A lone asparagine sits beside a patch rich in methionine and leucine on the target, a bacterial SCP2 domain-containing protein. Its amide can both donate and accept hydrogen bonds, while the patch is mostly oily.

Target: MARLFTRELIDESIEVCNSDPAHLERAKLLTGKVILRALDCPGGTDVSVTYTFAGGKCEGYDFVEEPAPAPLRDKPFKPMLDGLARITANYGTFVKLDKGEIEPAAALNSPDYKIEGNMVMLMPLMQAVTSWTEKVRAVPKEY

Starting design, a 66-residue minibinder: MTYEEKLRIIKLHYKGAKDFLDKLDEEVEKGLIGGDKKELKRIIKSLKIQLDDDFKQILKELDEEQ

In silico complex, binder last:
């Protein structure tokens, strides 16, 4: 079983979501790039993943992993140019989200959970991200 | 990225957000979303203005990089 924020788990997560018609319907308005950054992953790294979506289907991703605290933490985010949104949190917060111990709304109260992007661009993302998260929770994984 | 590639991506993201707001506006008009219709339409109008302003700002910044 692969760990969260590894290429192996991301590949499996994409396959599960892309092959689920109900997910694709819920995510159909998501077109553009979304960046997720997990800080202080196991093994002492930071990970940044940039997903590319077209009509809810993930067409691929870019994966960057660097020793923590990584230079990727200092990269600016330019809304509309770099993507629809960039979400950054400690690895442990993403684990809680994956386990269902917190929901995305409750994560907004976490001091380490940051969402960057134009509010309007984030709105079609919310439904898609919720659907993505629910499907990925069912994928067997390690932490 | 080239200027033309950056411009295409910015327009893609703008169109996606604009289409979402137009769909939301339509659903409010049809009564498919609960709550105060007048207030919801006012909020959507404000979000469209904010989106247009942000779009103009990022285009200005892109042109200044030339």
């Amino acid at each position: 079983m692969a760990r969260l924020f590894t290429r192996e788990l991301i590949d499996e997560s994409i396959e599960v979501c892309n092959s689920d018609p109900a997910h694709l319907e819920r995510a159909k308005l998501l077109t553009g790039k979304v960046i997720l950054r997990a800080l202080d992953c196991p093994g002492g790294t930071d990970v940044s993943v940039t997903y590319t979506f077209a009509g809810g289907k993930c067409e691929g991703y870019d994966f960057v992993e660097e020793p923590a605290p990584a230079p990727l933490r200092d990269k600016p985010f330019k809304p509309m140019l770099d993507g629809l949104a960039r979400i950054t949190a400690n690895y442990g917060t993403f684990v809680k989200l994956d386990k269902g111990e917190i929901e995305p709304a409750a994560a907004l109260n976490s001091p380490d959970y940051k969402i960057e992007g134009n509010m309007v661009m984030l709105m079609p993302l919310m439904q898609a991200v919720t659907s993505w998260t629910e499907k990925v929770r069912a994928v067997p994984k390690e932490y | 990225m080239t200027y033309e590639e950056k411009l295409r991506i910015i327009k893609l993201h703008y169109k996606g957000a604009k289409d979402f707001l137009d769909k939301l506006d339509e659903e409010v008009e049809k009564g498919l979303i609960g709550g105060d219709k007048k207030e919801l339409k006012r909020i959507i109008k404000s979000l469209k203005i904010q989106l247009d302003d942000d779009f103009k700002q990022i285009l200005k910044e892109l042109d200044e990089e030339q």

Every structure and effect on binding here comes from computation, not experiment. The asparagine is target N118; mutations and residues not marked as the target's belong to the binder. The starting design has no reliable placement on the target, and it stands as the best design so far until a mutant beats it.

## Mutant 1

Problem: Can I order H13→Y with I58→V without worrying about losing binding?

Solution: No, predicted binding drops. The first helix gains a larger ring and the second loses a methyl group, but neither design docks reliably, so contacts cannot explain the loss.

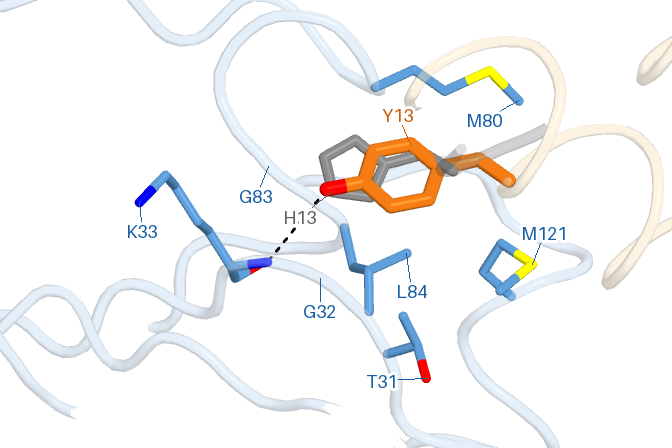
H13→Y near target T31, M80 and L84, with the old side chain gray, the new one orange and target residues blue. Only one of the repeated predictions is pictured each time, with dashes for its possible hydrogen bonds; the discussion ignores those that don't recur across predictions.

## Mutant 2

Problem: Suppose K6→L, I9→K, F20→S and F55→M are introduced. What happens to binding?

Solution: It is predicted to weaken. Removing two aromatic rings may cost hydrophobic packing, though there is no dependable complex to inspect.

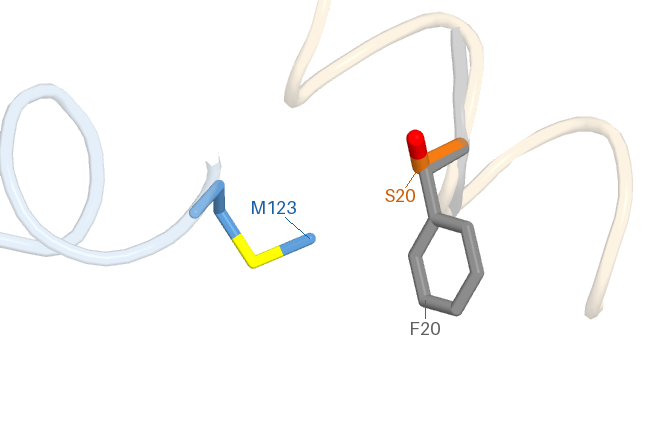
F20→S near target M123.

## Mutant 3

Problem: Do A17→I and D54→H weaken or strengthen the binder's grip?

Solution: Neither, the computed grip is essentially unchanged. The binder does settle into place, with I17 against the hydrophobic target residues L84, V120 and M121, and H54 hydrogen-bonded to target N118. Plausible contacts do not guarantee a gain, and the pair is set aside.

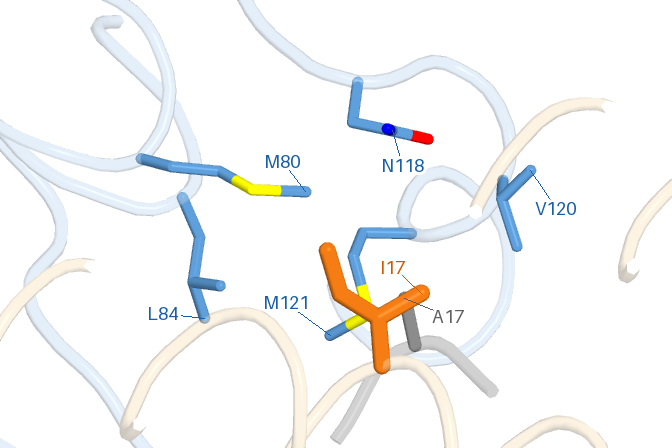
A17→I near target L84, V120 and M121.

## Mutant 4

Problem: Can I make L21→I, L47→P, L51→M and D54→E without losing binding?

Solution: Yes, binding is expected to hold steady. I21 rests on target V120 and E54 hydrogen-bonds to target N118, while P47 and M51 only graze the surface. Proline may strain the second helix and offset any benefit. Nothing is kept.

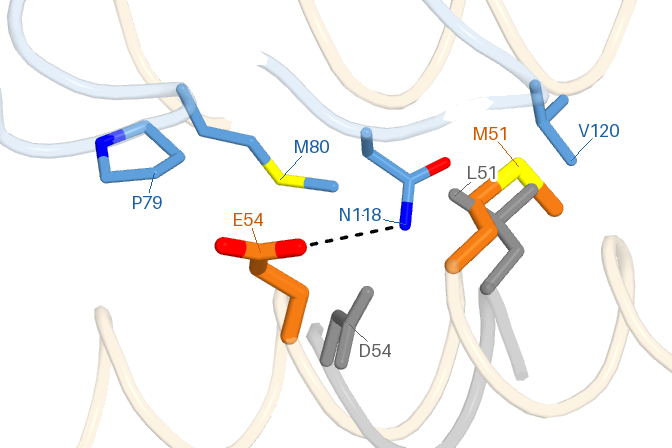
D54→E and L51→M near target M80, N118 and V120.

## Mutant 5

Problem: Suppose the binder carries F20→Y and K23→I. How does binding respond?

Solution: Little change is predicted, so neither is kept. The Y20 ring lies against target L29, M123 and P124, a suitably nonpolar surface, while I23 finds no lasting partner.

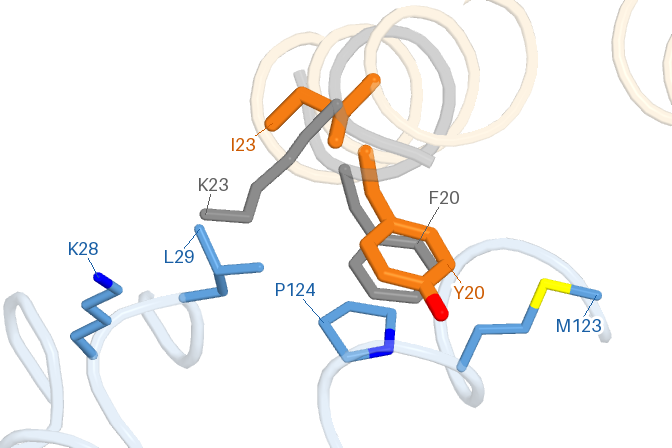
F20→Y and K23→I near target L29, M123 and P124.

## Mutant 6

Problem: Do L24→S and L51→E loosen or tighten the grip?

Solution: They loosen the predicted grip. No trustworthy placement emerges; replacing a leucine in each helix with a polar residue may undermine the binder's own packing.

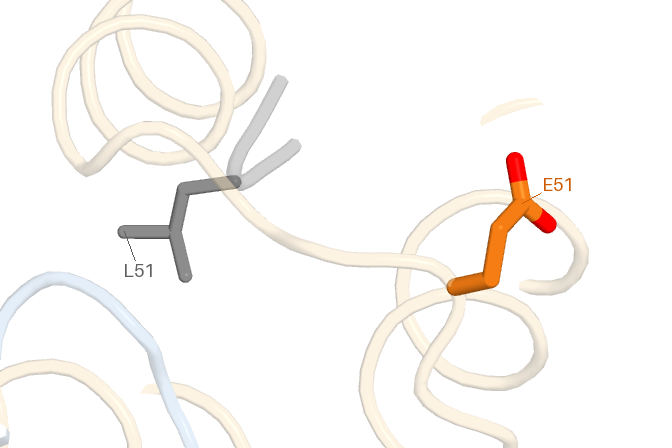
Close-up of L51→E on the binder.

## Mutant 7

Problem: Is it safe for binding to order K6→F, L12→A, L24→F and F55→R?

Solution: No, computed binding falls. Two rings arrive in the first helix while one in the second gives way to a charge. With docking uncertain, the cause stays open.

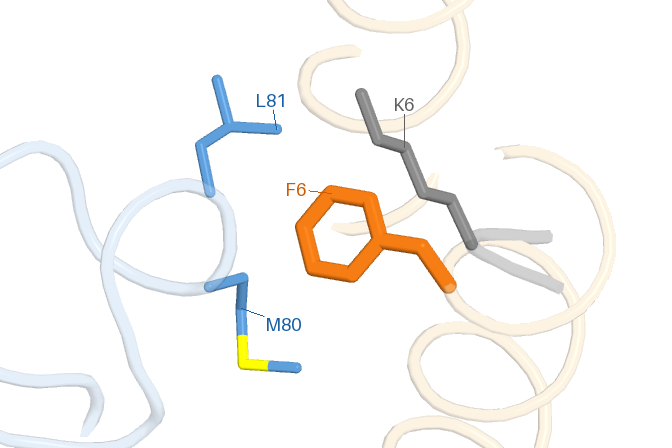
K6→F near target M80 and L81.

## Mutant 8

Problem: What happens to binding if L12→E, F20→L, L21→F and L51→F are introduced?

Solution: It is expected to weaken. Moving bulky rings around could disturb how the helices fit together, but no reliable contacts confirm this. The starting design remains the best design so far.

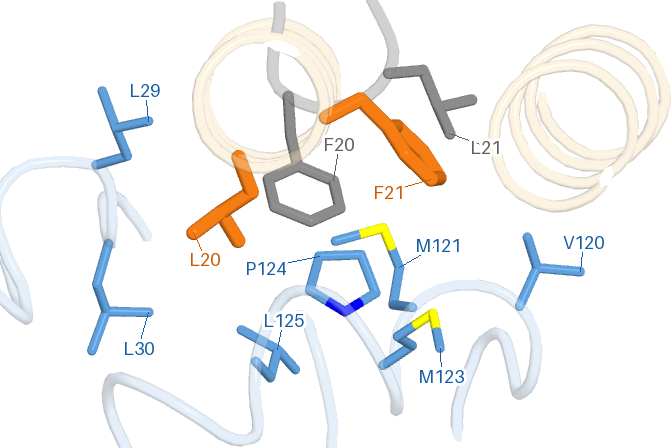
F20→L and L21→F near target V120, M123 and P124.

## Mutant 9

Problem: Do K15→N and D54→H weaken or strengthen the grip?

Solution: They greatly strengthen the predicted grip, and both are carried into the new best design so far. The binder now has a defined placement, in which H54, on the second helix, both touches and hydrogen-bonds to target N118. N15, on the first helix, has no steady target contact.

Crediting the histidine is tempting, but mutant 3 has the same hydrogen bond and gains nothing. Either A17→I cancels a benefit there, or K15→N helps indirectly here, perhaps by removing a positive charge.

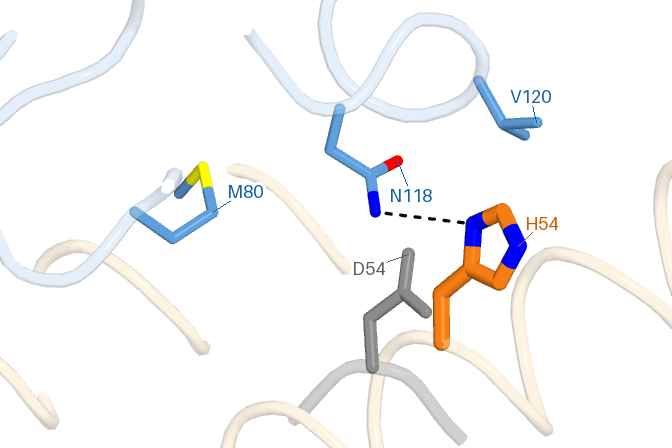
D54→H near target M80, N118 and V120.

## Mutant 10

Problem: Can I add F20→Y and E61→D without risking binding?

Solution: No, predicted binding drops sharply and the placement becomes uncertain. Beforehand, F20 lies against target M123 and P124, and E61 only brushes target L81. A hydroxyl may be awkward on that nonpolar surface, yet mutant 5 accommodates Y20. The different background, or aspartate's poorer fit in a helix, may matter instead.

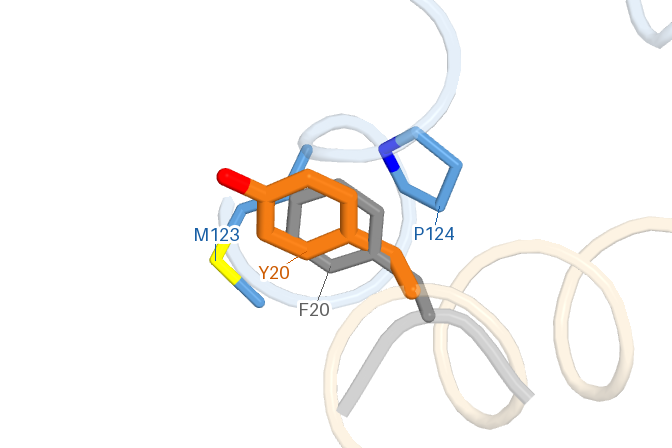
F20→Y near target M123 and P124.

## Mutant 11

Problem: Suppose R8→T, H13→V, I58→W and E65→S are introduced. What becomes of binding?

Solution: It is predicted to weaken greatly, and reliable docking is lost. In the best design so far, H13 hydrogen-bonds to the backbone of target T31 while nestling against target M80, L84 and L125. Valine's side chain cannot make that bond, and tryptophan may crowd the place where I58 meets target M80 and M121. These seem likelier causes than losing R8, which skims target T31, or E65, which sits near the like-charged target D82.

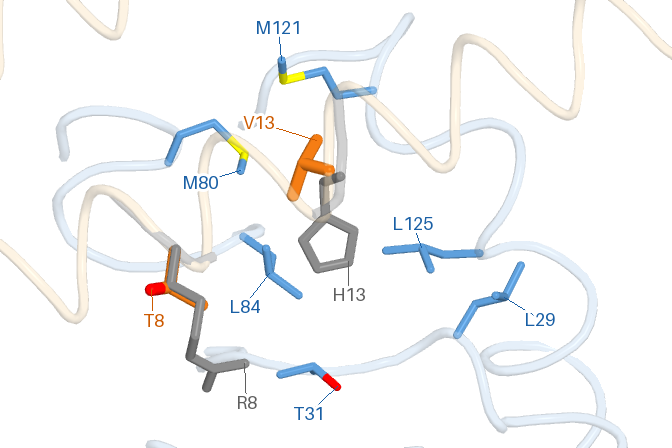
H13→V and R8→T near target T31, M80, L84 and L125.

## Mutant 12

Problem: Is the grip stronger or weaker with K6→R, I58→L, L62→Q and E65→D?

Solution: Much weaker, as modelled. L58 retains target M80 and M121 and adds target N118, Q62 moves from target L81 to M80, R6 leans on both of those, and D65 meets target L81. However, the whole binder shifts: L12's packing and H13's hydrogen bond move from target T31 to L29, and M1 leaves target K33. The new contacts apparently do not make up for the old seating.

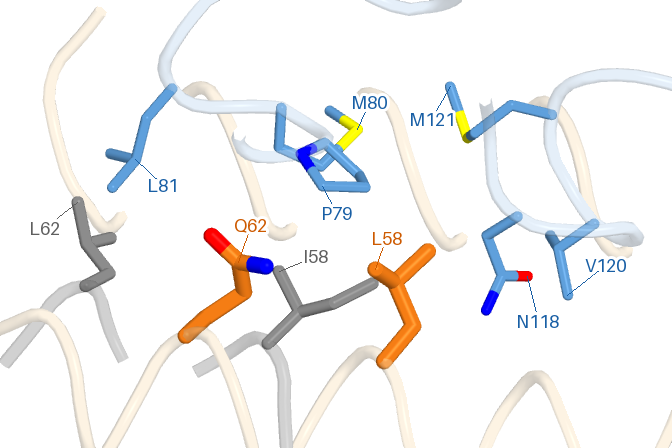
I58→L and L62→Q near target M80, L81, N118 and M121.

## Mutant 13

Problem: Can I order K6→Y, I9→F, I10→M and H13→I and count on keeping binding?

Solution: No, a large loss is predicted, with no dependable placement. Isoleucine cannot replace H13's hydrogen bond to target T31, and I10's fit against target M80 may suffer. K6 and I9 touch the target only lightly, but that need not mean there is room for rings.

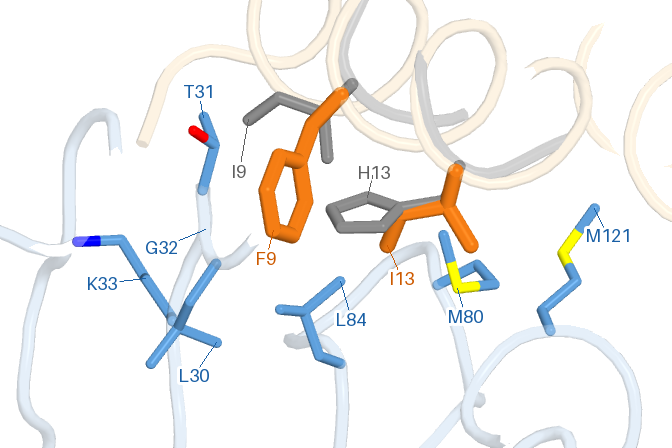
H13→I and I9→F near target T31, G32, M80 and L84.

## Mutant 14

Problem: Suppose the binder takes R8→Q, F20→L, L21→H and Q50→W. How does binding fare?

Solution: Computed binding falls steeply, and docking becomes unreliable. F20 and L21 both cover target M123 beforehand, so a smaller residue and a more polar one may leave it poorly buried. Tryptophan also adds bulk where Q50 grazes target V120. No single mutation can be blamed.

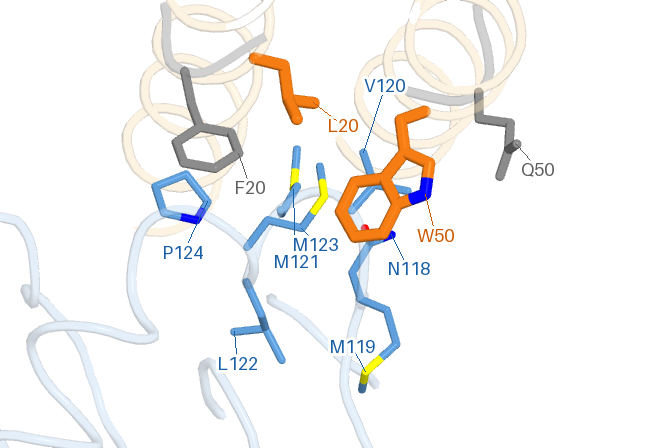
Q50→W and F20→L near target V120, M123 and P124.

## Mutant 15

Problem: Do M1→A, A17→D, L47→V and F55→Y tighten or loosen the grip?

Solution: They loosen the predicted grip severely, leaving no clear placement. A17 lies at the edge of target V120, M121 and P124, a nonpolar area where isoleucine is tolerated in mutant 3 but a charge is probably costly. The other mutations alter the contacts of M1 with target K33, L47 with target M123 and F55 with target M121, and may share the blame.

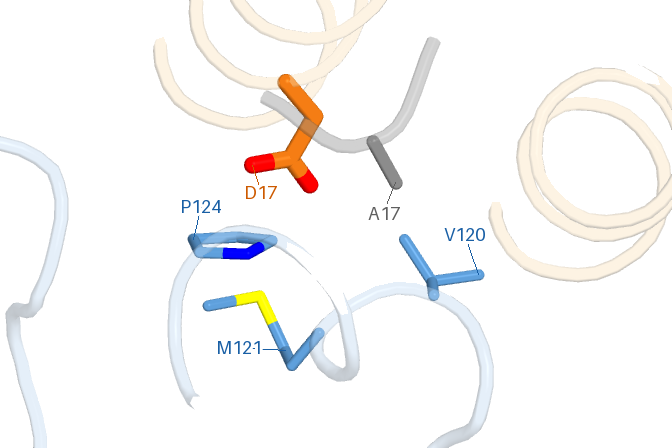
A17→D near target V120, M121 and P124.

## Mutant 16

Problem: Can I order L12→I and E29→D without sacrificing binding?

Solution: Yes, predicted binding holds steady. I12 touches target T31 less than leucine does, but I9 now settles against target G32, possibly compensating. Binder position 29 has no steady contact with the target in either form. Neither mutation is kept.

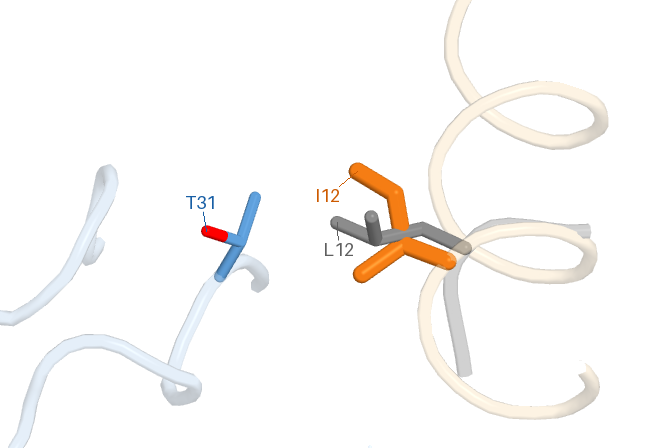
L12→I near target T31.

## Mutant 17

Problem: What happens to binding on introducing K6→A, H13→E, H54→Q and F55→L?

Solution: It is expected to weaken greatly, and the placement is no longer trustworthy. Glutamate would put a charge where H13 meets the oily target M80, L84 and L125. H54's bond to target N118 and F55's contact with target M121 are also at stake, so the causes cannot be separated.

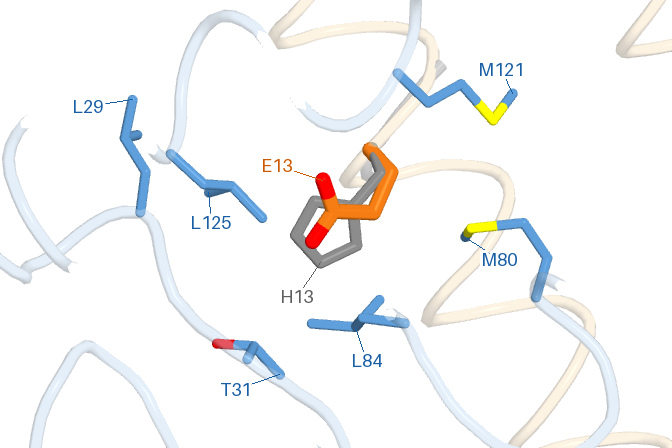
H13→E near target T31, M80, L84 and L125.

## Mutant 18

Problem: Do G16→N, D19→A, K48→Q and H54→D weaken or strengthen the grip?

Solution: They strengthen the predicted grip, and all four enter the best design so far. D54, the starting residue restored, touches and hydrogen-bonds to target N118 as histidine does, so that bond needs no ring. N16 brushes target L29 as well as target P124, which glycine already grazes, and A17 now sits firmly against target M121. Positions 19 and 48 lack steady contacts before and after. Replacing glycine and aspartate may stabilize the first helix, though no mutant isolates that effect.

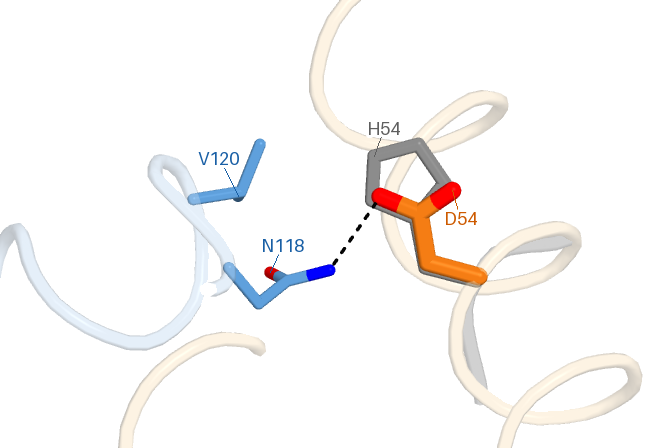
H54→D near target N118 and V120.

## What this target wants

The best design overall is mutant 18, predicted to bind far better than the start: MTYEEKLRIIKLHYNNAKAFLDKLDEEVEKGLIGGDKKELKRIIKSLQIQLDDDFKQILKELDEEQ

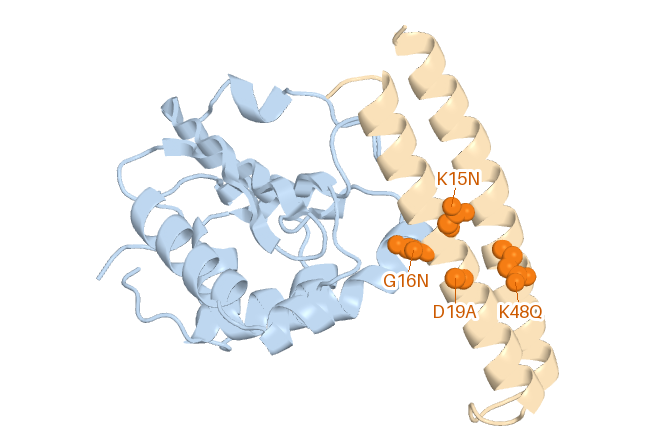
The whole complex, with the target pale blue, the binder pale orange and side chains that differ from the start as orange spheres.

Its net mutations are K15→N, G16→N, D19→A and K48→Q. None makes a substantial target contact, so they probably help by supporting interface residues already present.

The predictions favor a hydrophobic face with two polar anchors. One is histidine at position 13, which bonds to the backbone of target T31 while fitting against target M80, L84 and L125. The other is a partner for target N118 at position 54, where aspartate, histidine and glutamate can each form the hydrogen bond. Around them, I10 and I58 cover target M80; Y14, the small A17, L51, F55 and I58 surround target M121; Q50 and L51 meet target V120; and F20 and L47 cover target M123. M1 and L12 add contacts with target K33 and T31, respectively.

The predictions disfavor replacing H13, F55 or I58, shrinking F20, and placing a charge at position 17 or 51, although each of these is tested only alongside other mutations. They favor keeping the contact face intact and tuning the helix positions around it.